Our target was a cyclophilin-like domain-containing protein from Slackia isoflavoniconvertens, possibly just one domain of it. The site combined a short helical stretch with neighbouring strands and loops, where aromatic rings lay among acidic and polar side chains. The binder was a nanobody of 122 residues, numbered sequentially along the chain rather than by an antibody scheme.

The target sequence: MVVKCNGVEVVYALNDNAAAKGLVAQLPLELEVQPFSSNEITVYPPSKLDVSDSQLAGSGGRGVLAHYEPWGDVVFFHDDFEGNSSLFELGVAESGVGGIEGMRGTATLEAL

The starting nanobody: QVQLVESGGGVVQAGGSLRLSCAASGSISSKDILAWYRQAPGNVRRLVAAIIPILDKTNYEDSVRGRFTISRDNAENTVSLQMNSLKPEDTAIYYCNVISTGADRYGGEESWGQGTQVTVSS

Predicted starting complex, target first:
Amino acid sequence: MVVKCNGVEVVYALNDNAAAKGLVAQLPLELEVQPFSSNEITVYPPSKLDVSDSQLAGSGGRGVLAHYEPWGDVVFFHDDFEGNSSLFELGVAESGVGGIEGMRGTATLEAL
Amino acid sequence: QVQLVESGGGVVQAGGSLRLSCAASGSISSKDILAWYRQAPGNVRRLVAAIIPILDKTNYEDSVRGRFTISRDNAENTVSLQMNSLKPEDTAIYYCNVISTGADRYGGEESWGQGTQVTVSS
């Protein structure tokens, strides 16, 4: 999945679980990004993700792509985090990690 | 840690209505995430509805949107799920959930109720 936002490009390798496949099935998307806390950029996909076979994100760092089930968002982590029992991993960044924190405005999410 | 006790489950005919209630022992902060989950036989527990006060937002699973309503009653310290137009596929154990929310949305305490059975007969 390629994310483009205000001159930033991030390439994510998504896992094969239903949540990641469900996100890919909604692409292409144009979504407003929202910074949250000191470690997250977030977007809200229009359709719910199925976490039935997902793995917890656990503790991780910049470049993790996750889904927080109660909020319904997809999270682009740009710093360290410790997840809870409702934070699920969707994939990891292969490139562009250093640009995540600077994303503002509208992002385009596209299948490779 | 808040203790949660669900009530209002039972057997109902398809097309009927039920109201689930979740009583909390102790304070629920105005920022806490309040949710109902359900677990059908042979399946994992899944989100049904959530109130996310920091976002001023309520989320619903797609299959229940327009039929179910999650609400909070601060005076009674309860979280409720009004379930209308019930279908056999809504048959599950329903769990109340509270996640304490601080500056980090993951680091708060998670509380779960014991569950209440809802059975929808055709």

Every structure and every effect on binding here was computed, and none was measured.

At the start, the nanobody's CDR1 and CDR2 gathered around the target's W71, its CDR3 reached the target's E40, D73 and the loop around N84, and its framework met the target's K48, D50 and E69. Each step mutated the best design so far, which we will call the parent.

We began with N59H in CDR2, where the asparagine hydrogen-bonded to the backbone of the target's P70 and W71. With this mutation, binding was predicted to be much poorer, and the parent stayed. No reliable pose emerged, but a bulkier ring plausibly could not reproduce the amide's hydrogen bonds to a backbone that has little freedom to adjust.

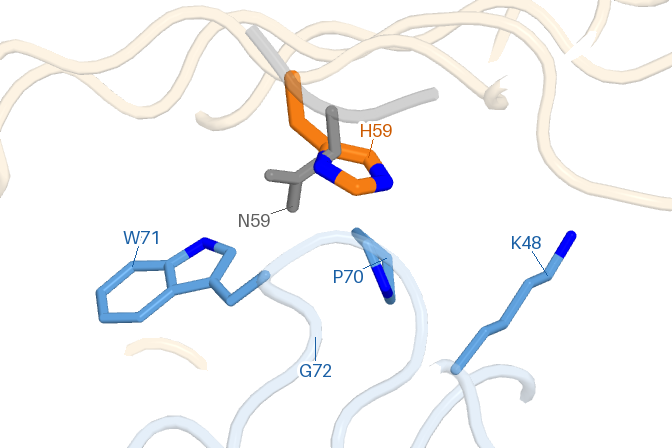
N59H beside the target's K48, P70, W71 and G72, with the old side chain gray, the new one orange and target residues blue. These views use one predicted model apiece and draw its polar contacts as dashes; the text follows the consensus of the predictions, so the two can differ.

The next step altered the binder by I33V/D104Q. I33, in CDR1, rested on the target's W71, while D104, in CDR3, had no steady contact. The predicted grip tightened, and this became the parent. V33 grazed the target's P70 and W71, and Q104 brushed its S37, S38, N39 and D80. Removing a negative charge near an acidic surface may have helped, though we could not divide the credit between the mutations.

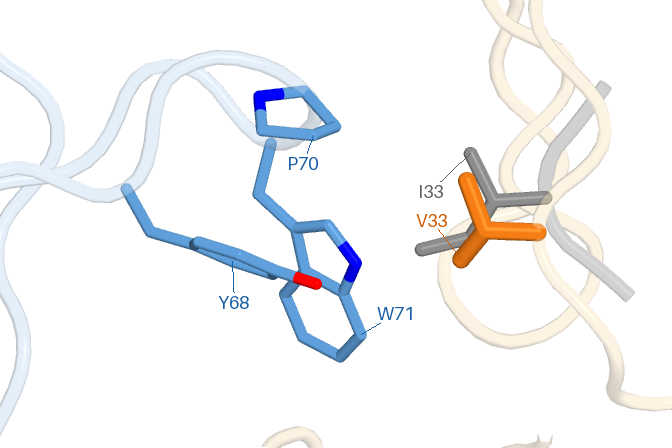
I33V with the target's Y68, P70 and W71.

Then came I52Y, at a CDR2 isoleucine that lay against the target's P70 and W71. Relative to the parent, computed binding deteriorated sharply, and the mutation was dropped. The variant could not be placed with confidence. The spot was probably shaped for a compact, branched side chain, leaving no room for tyrosine.

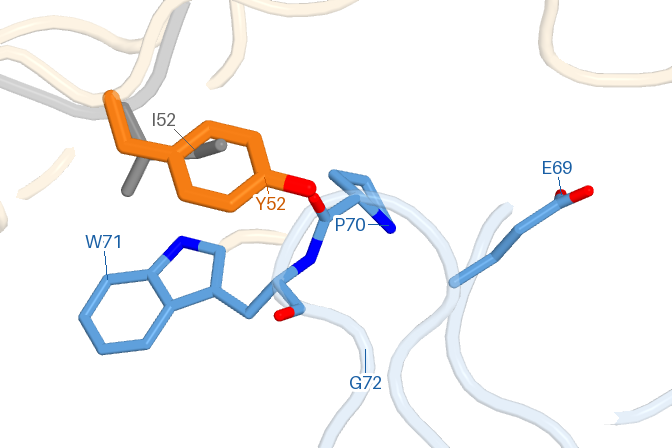
I52Y, overlaid on the parent's pose, with the target's E69, P70, W71 and G72.

A103S/Y106H changed CDR3. The backbone of A103 hydrogen-bonded to the target's S37, while Y106 hydrogen-bonded to the target's E40 and nestled among its Y68, F77, G83, N84 and L87. This variant was predicted to be a far weaker binder and was set aside. Its pose was uncertain. Histidine lacks tyrosine's reach and hydroxyl, which may have mattered, but the serine could also have contributed.

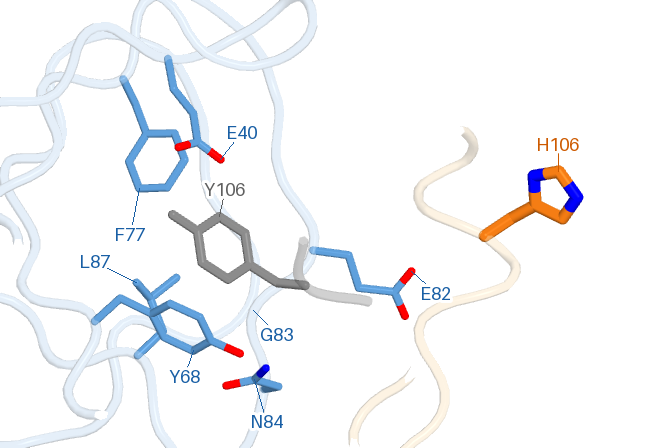
Y106H, overlaid on the parent's pose, with target residues including E40, Y68, F77 and N84.

In K57R/G107S, the CDR2 lysine had only skimmed the target's W71, and the CDR3 glycine had shared a backbone-to-backbone hydrogen bond with the target's E82. With both mutations, binding was expected to be much better, so we had a new parent. R57 lay against the target's Y44, and S107 made no steady contact. The binder's Y106 left the target's E40, Y68 and F77 for E82, while the binder's R105 gained packing against E40 and its I54 against F36. CDR3 seemed to have resettled, though this step alone could not say which mutation helped.

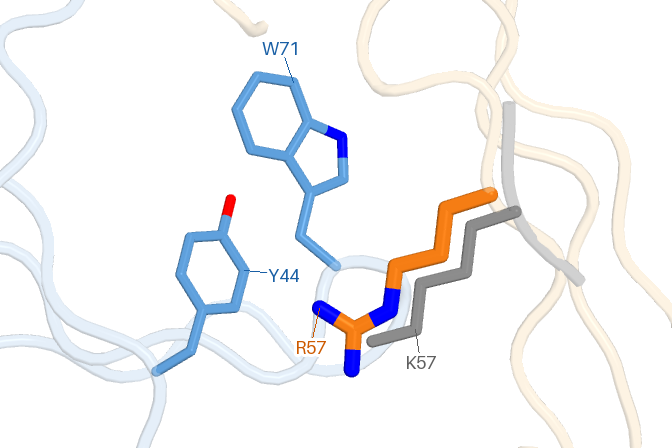
K57R with the target's Y44 and W71.

The binder was next altered by Q104Y/G108F, both in CDR3. Q104 lightly touched the target's F36 through N39 and D80, and G108 grazed its E82. The modelled grip loosened greatly, and the parent was kept. There was no dependable pose to inspect. Two large rings may have crowded the loop, or it may have needed glycine's flexibility.

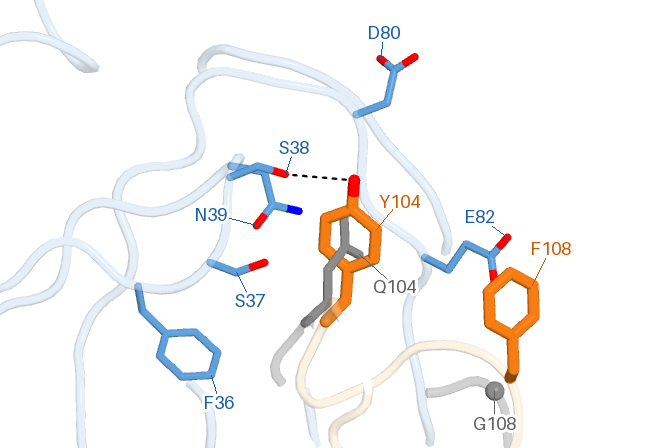
Q104Y/G108F with the target's F36, S37, S38, N39, D80 and E82.

I52L/G108K replaced the isoleucine on the target's P70 and W71, along with the glycine near its E82. Against the parent, predicted binding fell steeply, and neither mutation was retained. The complex was too uncertain to read. Leucine branches differently from isoleucine and may have fitted badly, yet this was also another loss involving G108, so either could have been responsible.

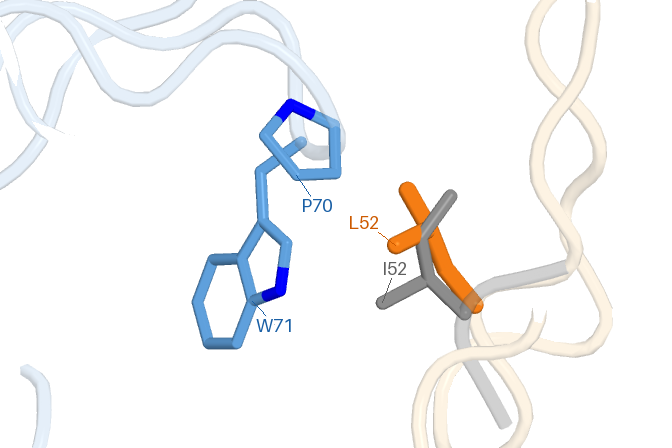
I52L, overlaid on the parent's pose, with the target's P70 and W71.

We moved to I54F/A103G. I54, in CDR2, sat against the target's F36 and W71, and A103 made its backbone hydrogen bond to the target's S37. The variant was a much weaker binder in the prediction, with no trustworthy pose, and was discarded. Phenylalanine may have been too large beside those rings, or glycine may have made CDR3 too floppy.

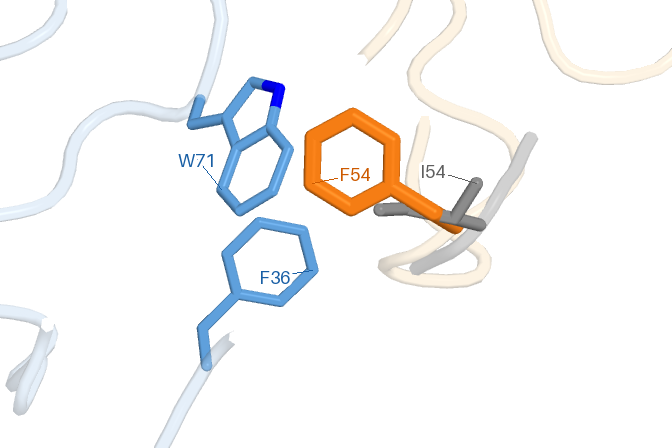
I54F, overlaid on the parent's pose, with the target's F36 and W71.

R105K concerned the CDR3 arginine that formed salt bridges with the target's E40 and D73 and leaned on its E40, Y68 and W71. With lysine there, binding was likely to be far poorer, so arginine stayed. K105 kept all those contacts and added the target's F36, while the binder's Y60 lost a backbone hydrogen bond to the target's K48. These differences hardly explained so large a drop. Perhaps arginine's flat, broad guanidinium bridged two carboxylates among aromatic rings better than a compact amine could.

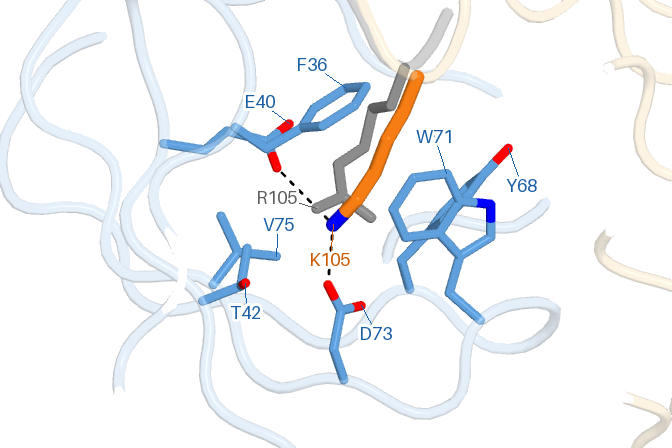
R105K with target residues including F36, E40, Y68, W71 and D73.

The binder was then altered by R57L, replacing the arginine that rested on the target's Y44. Its predicted hold slackened greatly, and the mutation was dropped. L57 turned to the target's W71, and the binder's Y106 regained the target's E40 and Y68. However, the binder's Y37 and L47 lost hydrogen bonds to the target's S86 and E69, and the binder's I52 left P70. A long, positively charged side chain apparently suited this position better than a hydrophobic one.

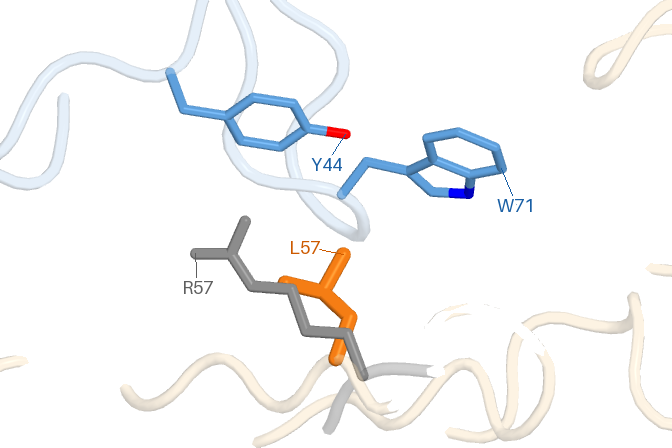
R57L with the target's Y44 and W71.

L55G removed a CDR2 side chain that lay on the target's W71. Compared with the parent, computed binding worsened substantially, and leucine was kept. G55 made no steady contact. The binder's V33 and P53 closed on W71, and its N59 bonded to the backbone of the target's E69, but its R105 lost packing against the target's E40. The neighbours seemingly could not replace leucine's hydrophobic cover.

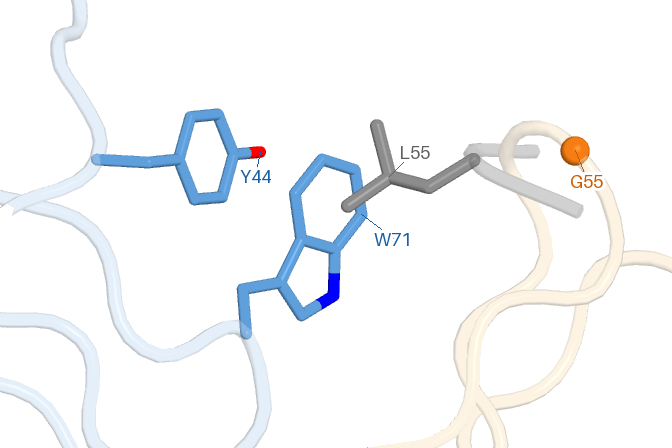
L55G with the target's Y44 and W71.

R57K exchanged the arginine on the target's Y44 for the original lysine. This variant was predicted to be a stronger binder and became the parent. K57 only brushed Y44, so the contacts did not explain the gain. But this design differed from the I33V/D104Q parent only by G107S, which isolated the serine as the source of the earlier large improvement. Having no steady contact itself, it probably acted by shaping CDR3.

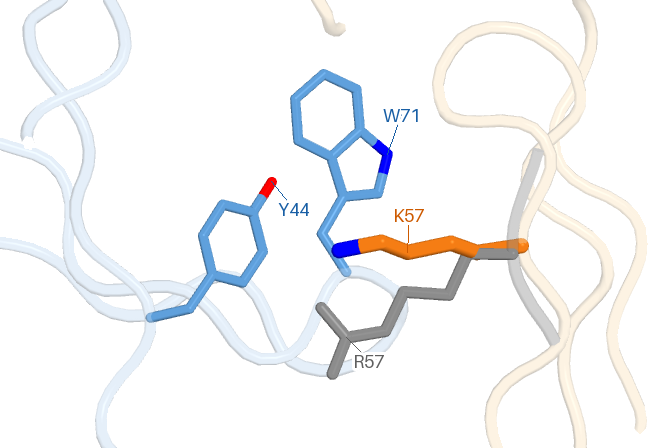
R57K with the target's Y44 and W71.

Next was Y106H/G108A in CDR3. Y106 now lay along the target's E82, G83 and N84, and G108 grazed E82. With these mutations, binding was expected to be much poorer, and the parent stood. No pose was convincing. Both positions had featured in earlier losses, always with a partner, so a smaller ring and a stiffer loop both remained possible causes.

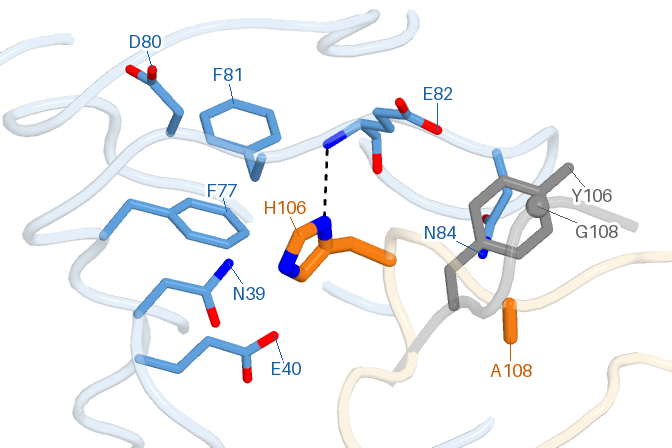
Y106H/G108A with target residues including E40, F77, E82 and N84.

I54A/A103S altered the binder at the isoleucine against the target's F36 and W71 and the alanine bonded to its S37. The predicted grip became far looser, and the pair was abandoned. The binder found no well-defined position. Trimming I54 probably left a gap beside the rings, although A103S had appeared in a loss before.

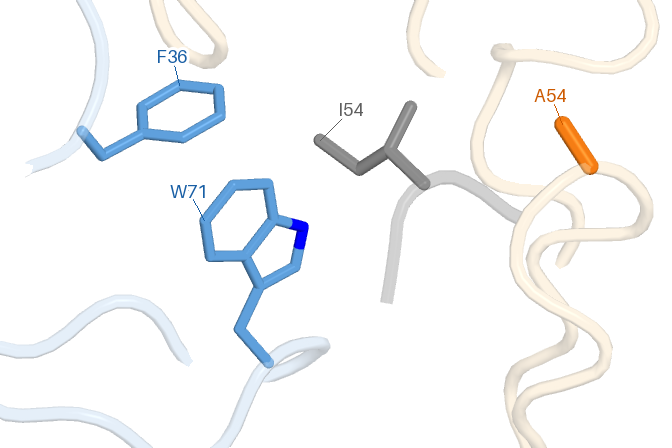
I54A, overlaid on the parent's pose, with the target's F36 and W71.

In K57L/I99G, the lysine had skimmed the target's Y44, and I99, in CDR3, had light contact with the target's Y68, P70, N84 and S86. Relative to the parent, modelled binding deteriorated severely, and neither mutation went forward. The pose was unresolved. Leucine at 57 had already fared badly alone, and glycine at 99 may also have removed support for the loop.

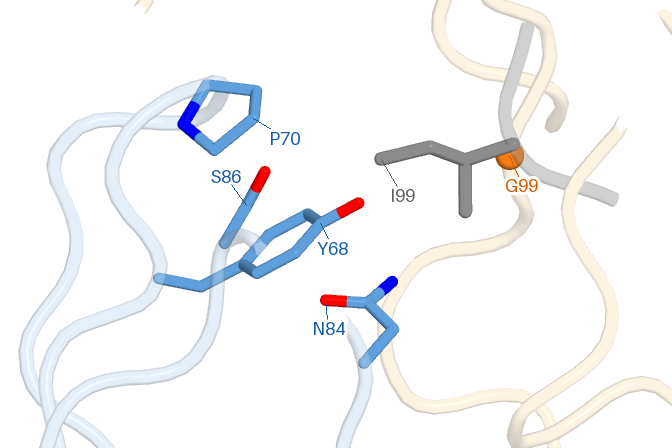
I99G with the target's Y68, P70, N84 and S86.

R105S/Y106M replaced both the arginine bridging the target's E40 and D73 and the tyrosine along its E82 to N84. The variant was computed to be a much weaker binder and was not kept. It had no credible pose. Serine could not form those salt bridges, which might have been enough, so methionine's share stayed unknown.

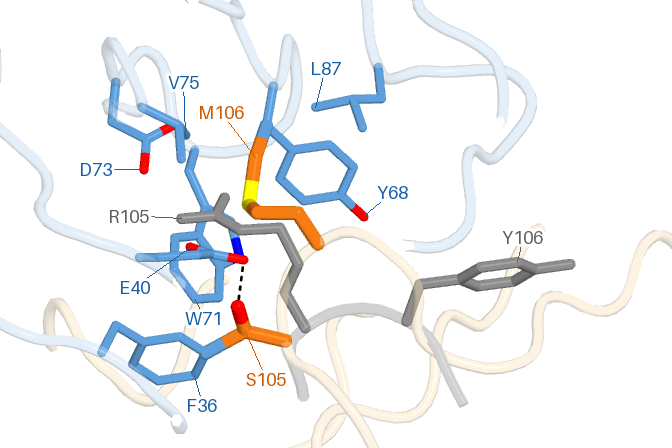
R105S/Y106M with target residues including E40, Y68, W71 and D73.

V33A shortened the CDR1 valine, which by now rested on the target's P70. With alanine, binding was likely to be far poorer, and valine stayed. The complex could not be modelled confidently. Isoleucine and valine had both supported an interface here, suggesting that a lone methyl group filled too little space.

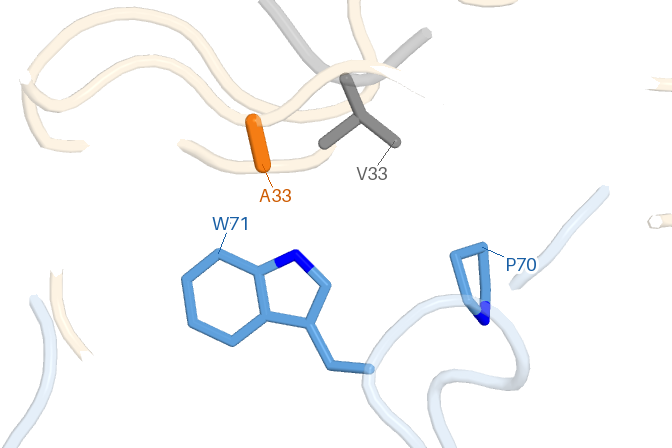
V33A with the target's P70 and W71.

The best design overall was therefore the one reached by R57K, carrying I33V/D104Q/G107S relative to the start. It was predicted to bind far better than the starting nanobody, with a confidently modelled interface.

Its sequence: QVQLVESGGGVVQAGGSLRLSCAASGSISSKDVLAWYRQAPGNVRRLVAAIIPILDKTNYEDSVRGRFTISRDNAENTVSLQMNSLKPEDTAIYYCNVISTGAQRYSGEESWGQGTQVTVSS

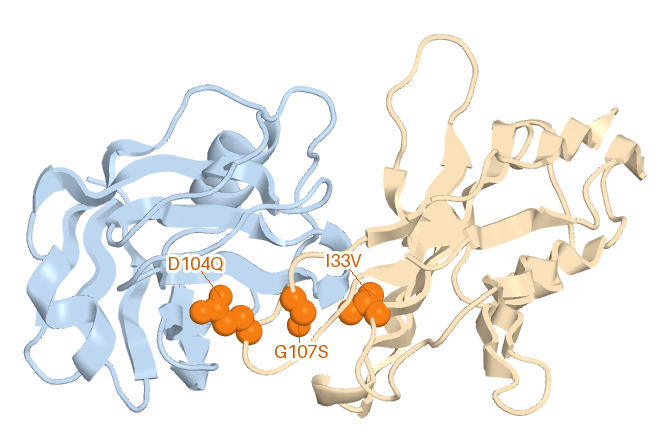
The whole final complex, with the target pale blue, the binder pale orange and the side chains that differ from the start as orange spheres.

So what did this target want? The predictions favored aliphatic side chains at the binder's V33, I52, I54 and L55, fitted around the target's F36, P70 and W71, with the binder's N59 bonding to the backbone there. In CDR3 they favored arginine specifically at 105, against the target's E40 and D73, and serine over glycine at 107. At 57, lysine did best. A103, Q104, Y106 and G108 belonged to the best design too, though none was tested alone. The unmutated framework completed the interface, with R46 pairing with the target's D50 and E69, and Y37 and W112 joining CDR3's E110 in bonding to the target's S85 and S86.

The predictions disfavored rings at 52 and 59, stripping back 33 or 55, leucine at 57 and lysine at 105. On evidence from paired mutations only, they also argued against resizing I54 or replacing A103, Y106 or G108.